A helical minibinder against an archaeal acyl-CoA thioesterase

The surface this binder covers is a largely hydrophobic stretch of helices, loops and strands, edged with lysine and arginine. It belongs to an acyl-CoA thioesterase from Candidatus Bathyarchaeota, and the 83-residue binder meets it with helices 1 and 3.

Target sequence: MEVLSVKIEVKVRSYDFDPLGVTHFLSYFRFVSEAFEELMEAAVRRKAMPKPGVRPKAIEVFSVSLPITKAECRYLASTRFGEILEVKPELEDVQPSHLTIKYNIYRKSNGQLVAEAHTRHAAVDKS

Starting binder: MALDPSEFSKEEIDEMIDMVDVMEEQVPDDPELREEVKELKARLKNVRRNGSPRQLRRFFSRLFLAIVVVLIRMLQREAERRQ

A model of the two together, with the target as the first chain:
């Protein structure tokens, strides 16, 4: 079994930055959303794959069953086009009907913490 | 349009049970986490055996949330052991 990294790499794209050439603040929510999706894909592939190479259909309803009900981001340093960001998700709070994940976001080139984010995922009836 | 049982069919509960069976094989030597996996499996089997379509819809997201929590804890525990 390969060591599972809880770091997800995200590349800052041309559509992620503002006219001054730095990453737009809204793009960080794309980064954490992608990181969470990659976390879940990796978790299932490595720990809960009943049939090798067959993605469980239960995962396909994940976003409908556990929607994000709150997201926040604290910006500590700017980033630019072409940078690689490492997103480290951590389980922060667990309740029967929701969970909160904290994301530490680092610049890969030097390890600098550039942002901290949180998402709250709630278990709701589908509607 | 209300959610109906076809989105959370007995087939999807069976798949969740299959996922938890694999998780049980992969869980680290951590008594609390192992107990969480066993309890989760028991809950899924009970819902599969005794759940009405209305109950499946009501509990599906909470059952899936519990799976997600255990998966993340398993990943975090392995990362800590290797760090």
């Amino acid at each position: 079994m390969e060591v599972l990294s809880v770091k997800i790499e995200v590349k800052v794209r041309s559509y992620d930055f503002d006219p001054l050439g730095v990453t737009h603040f809204l793009s960080y929510f794309r980064f954490v959303s992608e990181a969470f999706e990659e976390l879940m894909e990796a978790a299932v592939r490595r720990k809960a794959m009943p049939k090798p190479g067959v993605r469980p259909k239960a995962i396909e309803v994940f976003s409908v069953s556990l929607p994000i009900t709150k997201a926040e981001c604290r910006y500590l340093a700017s980033t630019r086009f072409g940078e690689i960001l490492e997103v480290k998700p951590e389980l922060e709070d667990v309740q029967p009907s929701h969970l909160t994940i904290k994301y530490n976001i680092y610049r890969k080139s030097n390890g600098q913490l550039v942002a901290e984010a949180h998402t709250r995922h709630a278990a709701v009836d589908k509607s | 349009m209300a959610l109906d049982p076809s989105e959370f069919s007995k087939e999807e509960i069976d798949e969740m049970i299959d996922m938890v069976d694999v998780m049980e094989e992969q869980v680290p030597d951590d008594p609390e986490l192992r107990e969480e996996v066993k309890e989760l499996k028991a809950r899924l089997k009970n819902v599969r055996r005794n759940g009405s379509p209305r109950q499946l819809r009501r509990f599906f997201s909470r059952l899936f949330l519990a799976i997600v929590v255990v998966l993340i804890r398993m990943l975090q525990r392995e990362a800590e052991r290797r760090q």

All structures and outcomes here are computed predictions, and none has been confirmed by experiment. Substitutions are always in the binder. Each mutant is made from, and compared with, the best design so far, called the template.

Q: What does F64Y/L75E/Q76H, all in helix 3, do to the starting design?

A: It brings a predicted gain and becomes the template. L75 rested against target A43 and K47; E75 still touches A43 and forms salt bridges with target R46 and K47. Q76 barely reached the target, whereas H76 lies against its V6 and hydrogen-bonds to its P89 backbone. Y64 trades target L66 for V61. The new polar contacts plausibly help, though their shares cannot be separated.

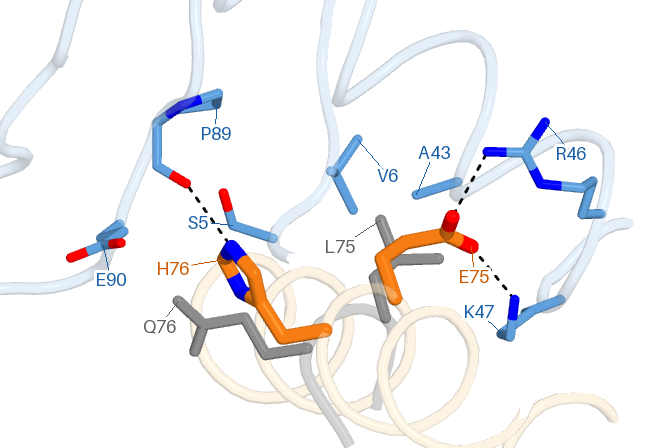
L75E and Q76H near target V6, R46, K47 and P89, with old side chains gray, new ones orange and target residues blue. Here and below, any dashes link polar atoms that lie close in one sampled model; a bond that most other predictions lack is treated as absent in the text.

Q: How does R57N/S61G/Y64G fare?

A: It ranks far lower. S61 hydrogen-bonded to the backbone of target S65 and V124, while G61 makes only a backbone bond to target D125. G64 gives up the ring that lay on target A58, V61 and F62, and N57 settles against target K126. Losing the serine's bonds may contribute, and glycines can also loosen a helix.

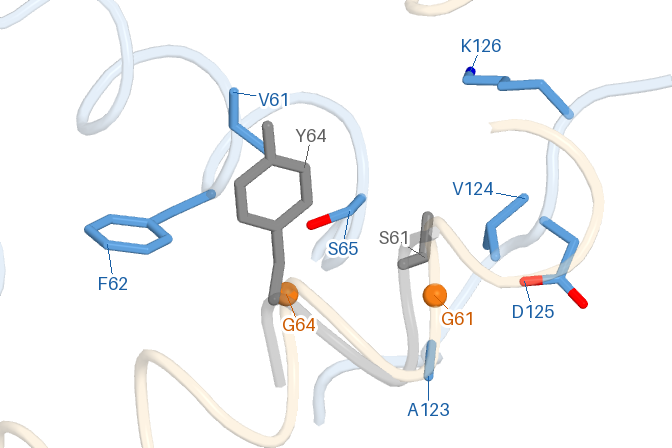
S61G and Y64G beside target V61, F62, S65, V124 and D125.

Q: What happens with Y64M/V68M/E75Y?

A: Predicted affinity is much lower. M64 drops target A58 and picks up S65 and L66, and M68 reaches past the valine's contacts to target F36 and L99. Y75 exchanges the salt bridges for contact with target I8, L39 and P89. The binder shifts, suggesting that these side chains do not fit the original arrangement together.

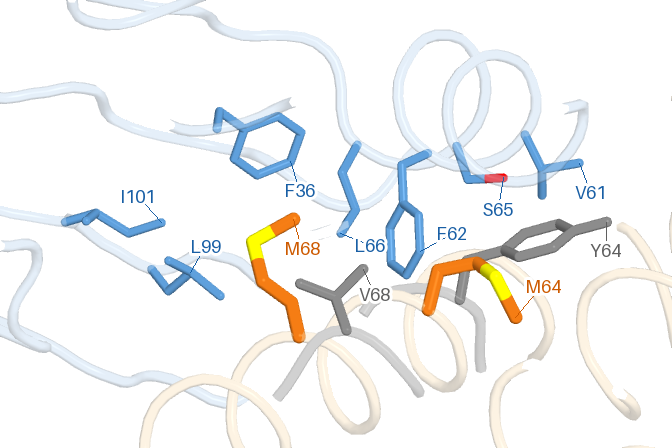
V68M and Y64M among target F36, F62, L66 and L99.

Q: What is the effect of D18A/Q26N/F60Y/V68A?

A: The mutant ranks higher, and all four substitutions carry forward. In helix 1, A18 stays on target P50, and the shorter N26 adds a hydrogen bond to the target K47 backbone. In helix 3, Y60 keeps contact with target K126. A68 gives up target M40 and L66 but retains F62, which binder L71 now touches too. The smaller residue may let the helix settle closer.

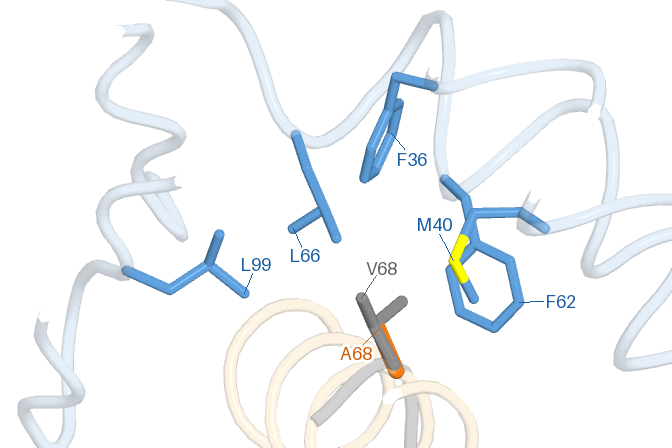
V68A facing target M40, F62 and L66.

Q: Where does F8A/V22I/I67V rank?

A: Far below the template. Binder F8 only grazed target K57, and A8 has no lasting contact. I22 touches target A48, M49 and P50 as valine did, and position 67 still just brushes target F62. Elsewhere, helix 1 loses contacts with target V44, P50 and K57. Extra bulk at 22 could be responsible, but the local contacts explain little.

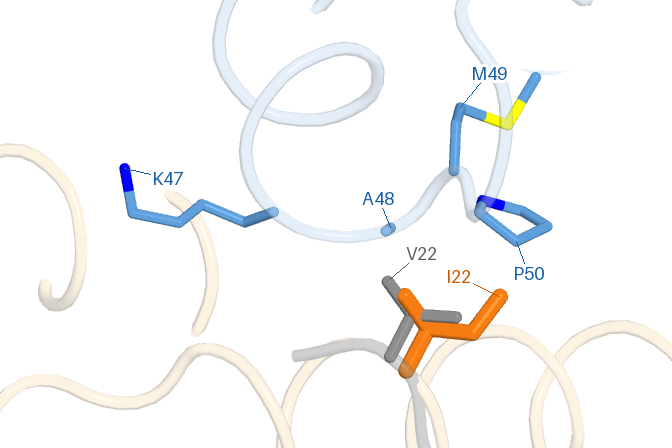
V22I against target A48, M49 and P50.

Q: What comes of V22T/Y64D/L65F?

A: A large predicted loss, with no reliable placement of the binder. In the template, V22 lies on the target's A48 to P50 loop, Y64 on its A58, V61 and F62, and L65 among its L66, S97, H98, L99 and A123. Polar groups may suit the first two sites poorly, and a ring may crowd the third.

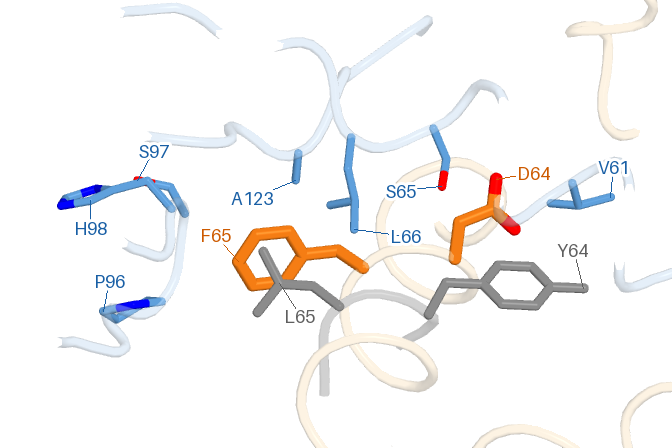
L65F and Y64D near target V61, L66, H98 and A123.

Q: How does M23Q/L65F/I72V/E78T compare?

A: It is predicted to diminish binding sharply, and the model cannot settle on a complex. In the template, M23 touches target A48, I72 meets target L39, M40 and L91, and E78 pairs with target K47. All could suffer, but L65F is shared with the previous mutant, which casts suspicion on the ring.

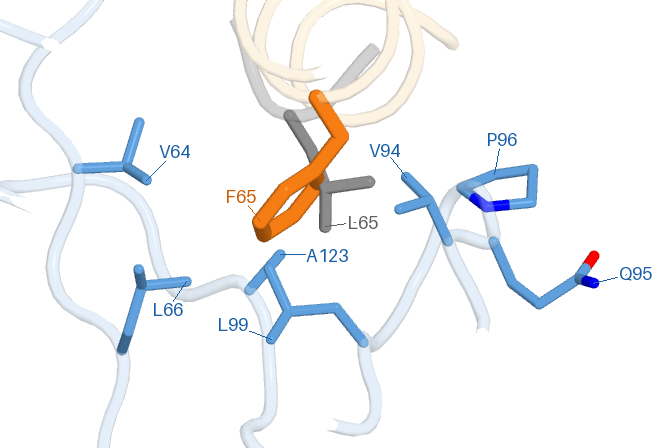
L65F near target L66, L99 and A123.

Q: What does E12V/E15H/Y60N do?

A: Predicted affinity falls steeply. Binder E12 had a salt bridge with target K57, E15 lay at the edge of that lysine, and Y60 rested on target K126. None of the replacements keeps a stable contact. Removing two acids beside a basic rim is one likely cost.

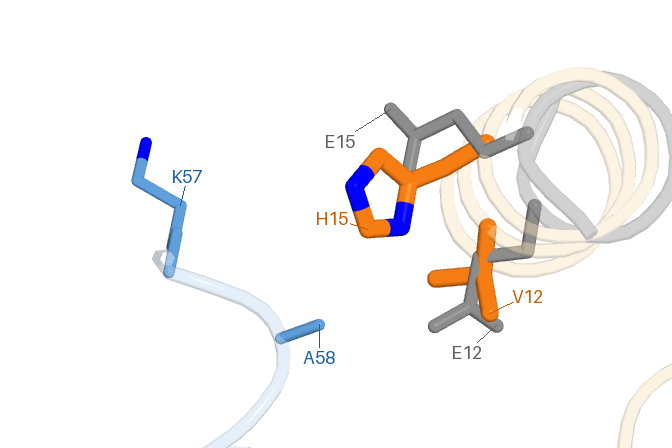
E12V and E15H near target K57 and A58.

Q: What follows from F8K/R49K/Y64G?

A: This mutant is predicted to boost binding and becomes the template. K8 sits near the like-charged target K126, position 49 in helix 2 stays out of contact, and G64 only skims target V61, F62 and L66, so the substitutions' own contacts do not explain the gain. Binder E15, however, now lies on target P56 and A58 and bonds to the A58 backbone, perhaps using room the tyrosine left. The earlier loss with Y64G therefore probably depended on its companions or its template.

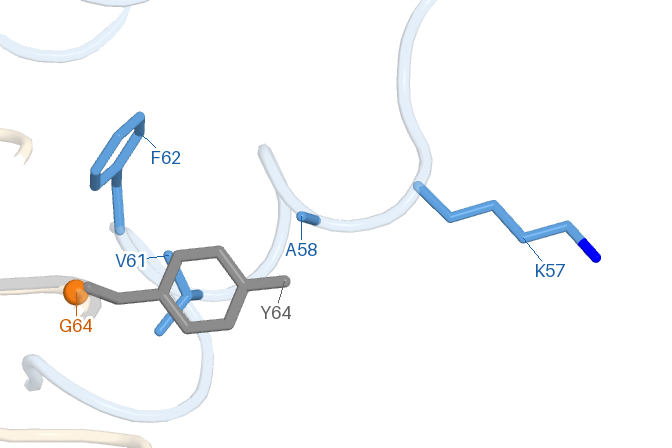
Y64G beside target A58, V61 and F62.

Q: How does S61V/L71E/E80L turn out?

A: It ranks much lower, and its position on the target is uncertain. Valine lacks the hydroxyl with which S61 can bond to the target V124 backbone. L71E puts a charge where leucine met target M40, A43 and F62, which is probably costly. E80L alters a contact with target L4.

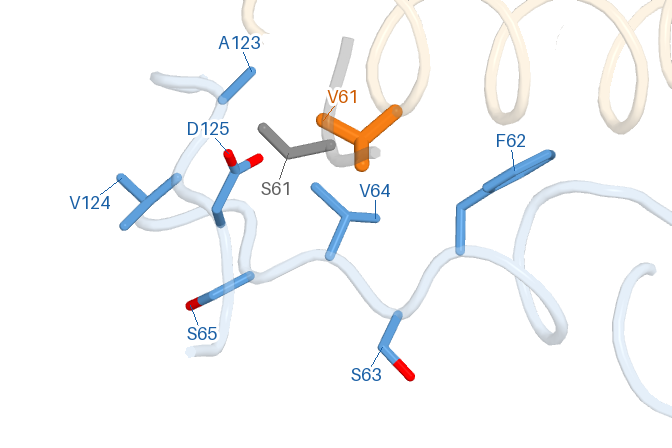
S61V near target S65, A123 and V124.

Q: What about E15K/V22L/R57K?

A: The predicted loss is large. E15 hydrogen-bonded to the backbone of target K57 and A58, but K15 finds no steady partner, possibly repelled by that lysine. L22 keeps target A48 and swaps M49 for P50. Binder position 57, already marginal, loses touch with the target.

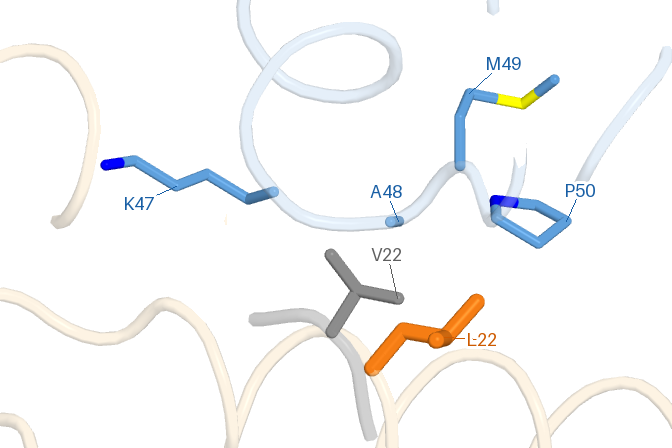
V22L beside target A48, M49 and P50.

Q: What results from V22Y/L65W/E75L?

A: Predicted affinity is far lower, and no dependable complex emerges. Large rings replace V22, on target A48 and M49, and L65, beside target L66 and L99, while leucine cannot form the salt bridges of E75. Every mutant with a ring at 65 has lost its placement, suggesting limited room there.

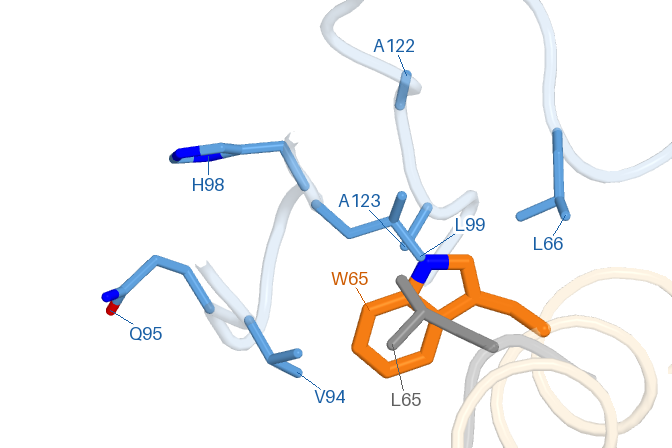
L65W near target L66, H98 and L99.

Q: How does E15Q/L71Y/E80D perform?

A: It ranks well below the template, again without a trustworthy placement. Q15 removes the charge near target K57, and D80 shortens the side chain that touched target L4. Y71 brings a large ring with a hydroxyl to target M40, A43 and F62, a patch that may prefer leucine's size and nonpolar character.

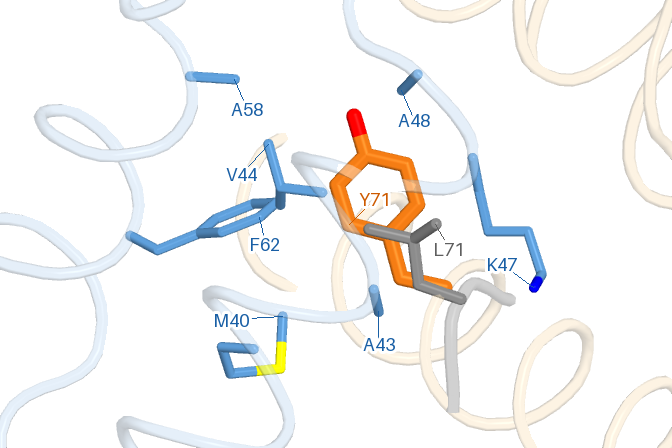
L71Y among target M40, A43 and F62.

Q: What does K8W/G64M/A79K change?

A: It is predicted to diminish binding greatly. W8 removes the like-charge pairing with target K126 but gains no contact, and K79 keeps target S5 while losing the backbone bond to it and the contact with V6. M64 covers target A58, V61, F62 and S65, yet binder E15 loses its packing on A58. Filling this space may displace helix 1.

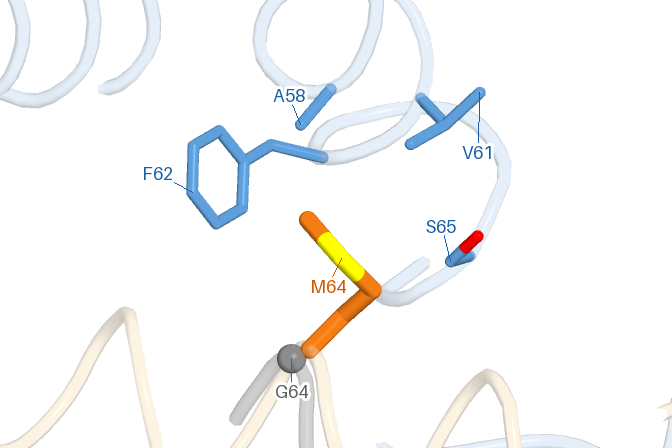
G64M against target A58, V61, F62 and S65.

Q: What is the outcome of Y60D/E75I/E80Y?

A: A steep predicted loss. D60 abandons the tyrosine's contacts with target V61 and K126. I75 touches target V6, A42, A43 and R46 without salt bridges, and Y80 only brushes the target's N-terminus, where E80 rested on L4. As with Y60N, a short polar residue at 60 seems unable to reach its partners.

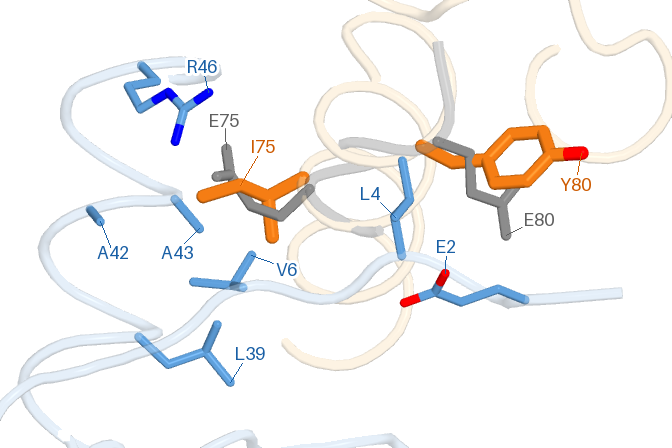
E75I and E80Y near target L4, V6, A43 and R46.

Q: Where does V22A/E75L/H76E land?

A: Predicted affinity is about unchanged, and the template stays. A22 keeps the valine's contacts with target A48 and M49. L75 replaces salt bridges with packing against target V6, R46 and K47, retaining A43, and E76 bonds to the target backbone at L91 instead of P89. The salt bridges at 75 thus appear dispensable, at least in this combination.

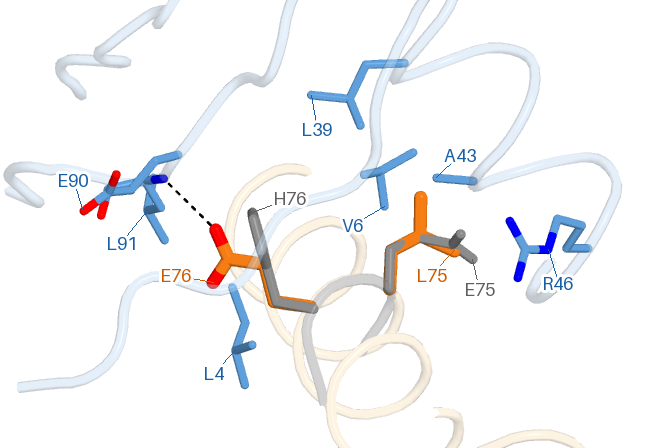
E75L and H76E near target V6, A43, R46 and L91.

Q: What does R58H/R62Q/V69L do?

A: It ranks about level with the template and is not carried forward. H58 loses the arginine's faint contact with target D125, Q62 meets target S127, and L69 touches target A123 where valine touched V94. The binder shifts, and contacts gained and lost along helix 1 may roughly cancel.

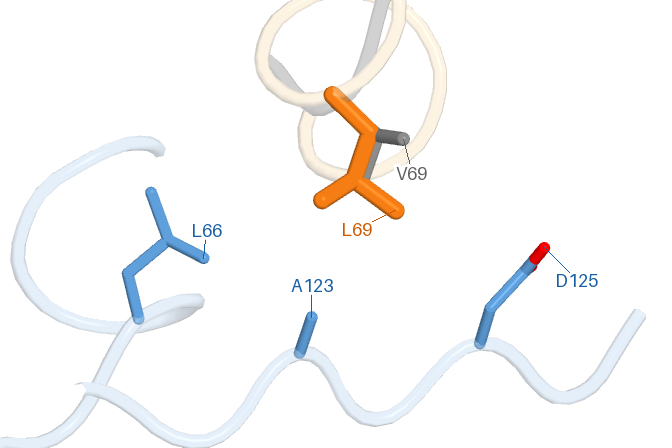
V69L near target L66, A123 and D125, with the old binder laid onto the new pose.

The best design overall is the template that F8K/R49K/Y64G produced. It carries F8K/D18A/Q26N/R49K/F60Y/Y64G/V68A/L75E/Q76H, ranks far higher than the start and has a confidently predicted interface.

Final binder: MALDPSEKSKEEIDEMIAMVDVMEENVPDDPELREEVKELKARLKNVRKNGSPRQLRRFYSRLGLAIAVVLIRMEHREAERRQ

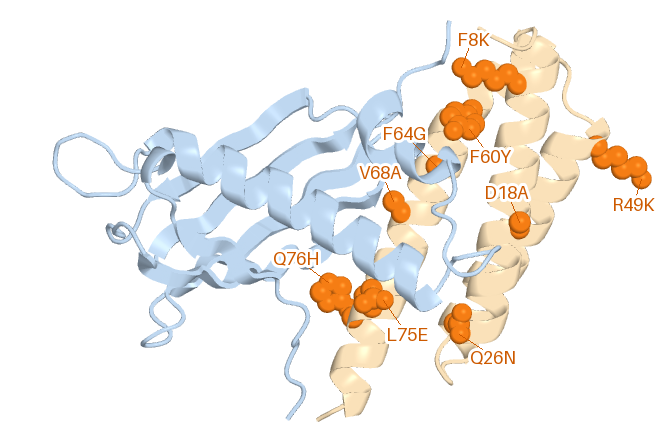
The final complex, with the target pale blue, the binder pale orange and side chains that differ from the start as orange spheres.

Because substitutions came in groups, the lessons for single positions are inferences. The predictions favor an aliphatic core on helix 3: L65 beside target L66 and L99, L71 on target M40, A43 and F62, and I72 on target L39, M40 and L91. Small residues at 64 and 68 suit the final arrangement near target F62. On helix 1, M19 and a compact valine or alanine at 22 cover the target's A48 to P50 loop.

Around that core, the predictions favor S61 and N26 for hydrogen bonds to the target backbone, an aromatic residue at 60, and glutamates at 12, 15 and 78 toward the target's lysines. E75 with H76 suits the region around target R46, K47 and P89, although L75 with E76 ranks similarly alongside A22. They argue against rings at 65, charge or extra bulk at 71, anything larger than valine at 22, methionine at 64, short polar residues at 60, and replacing S61 or E15.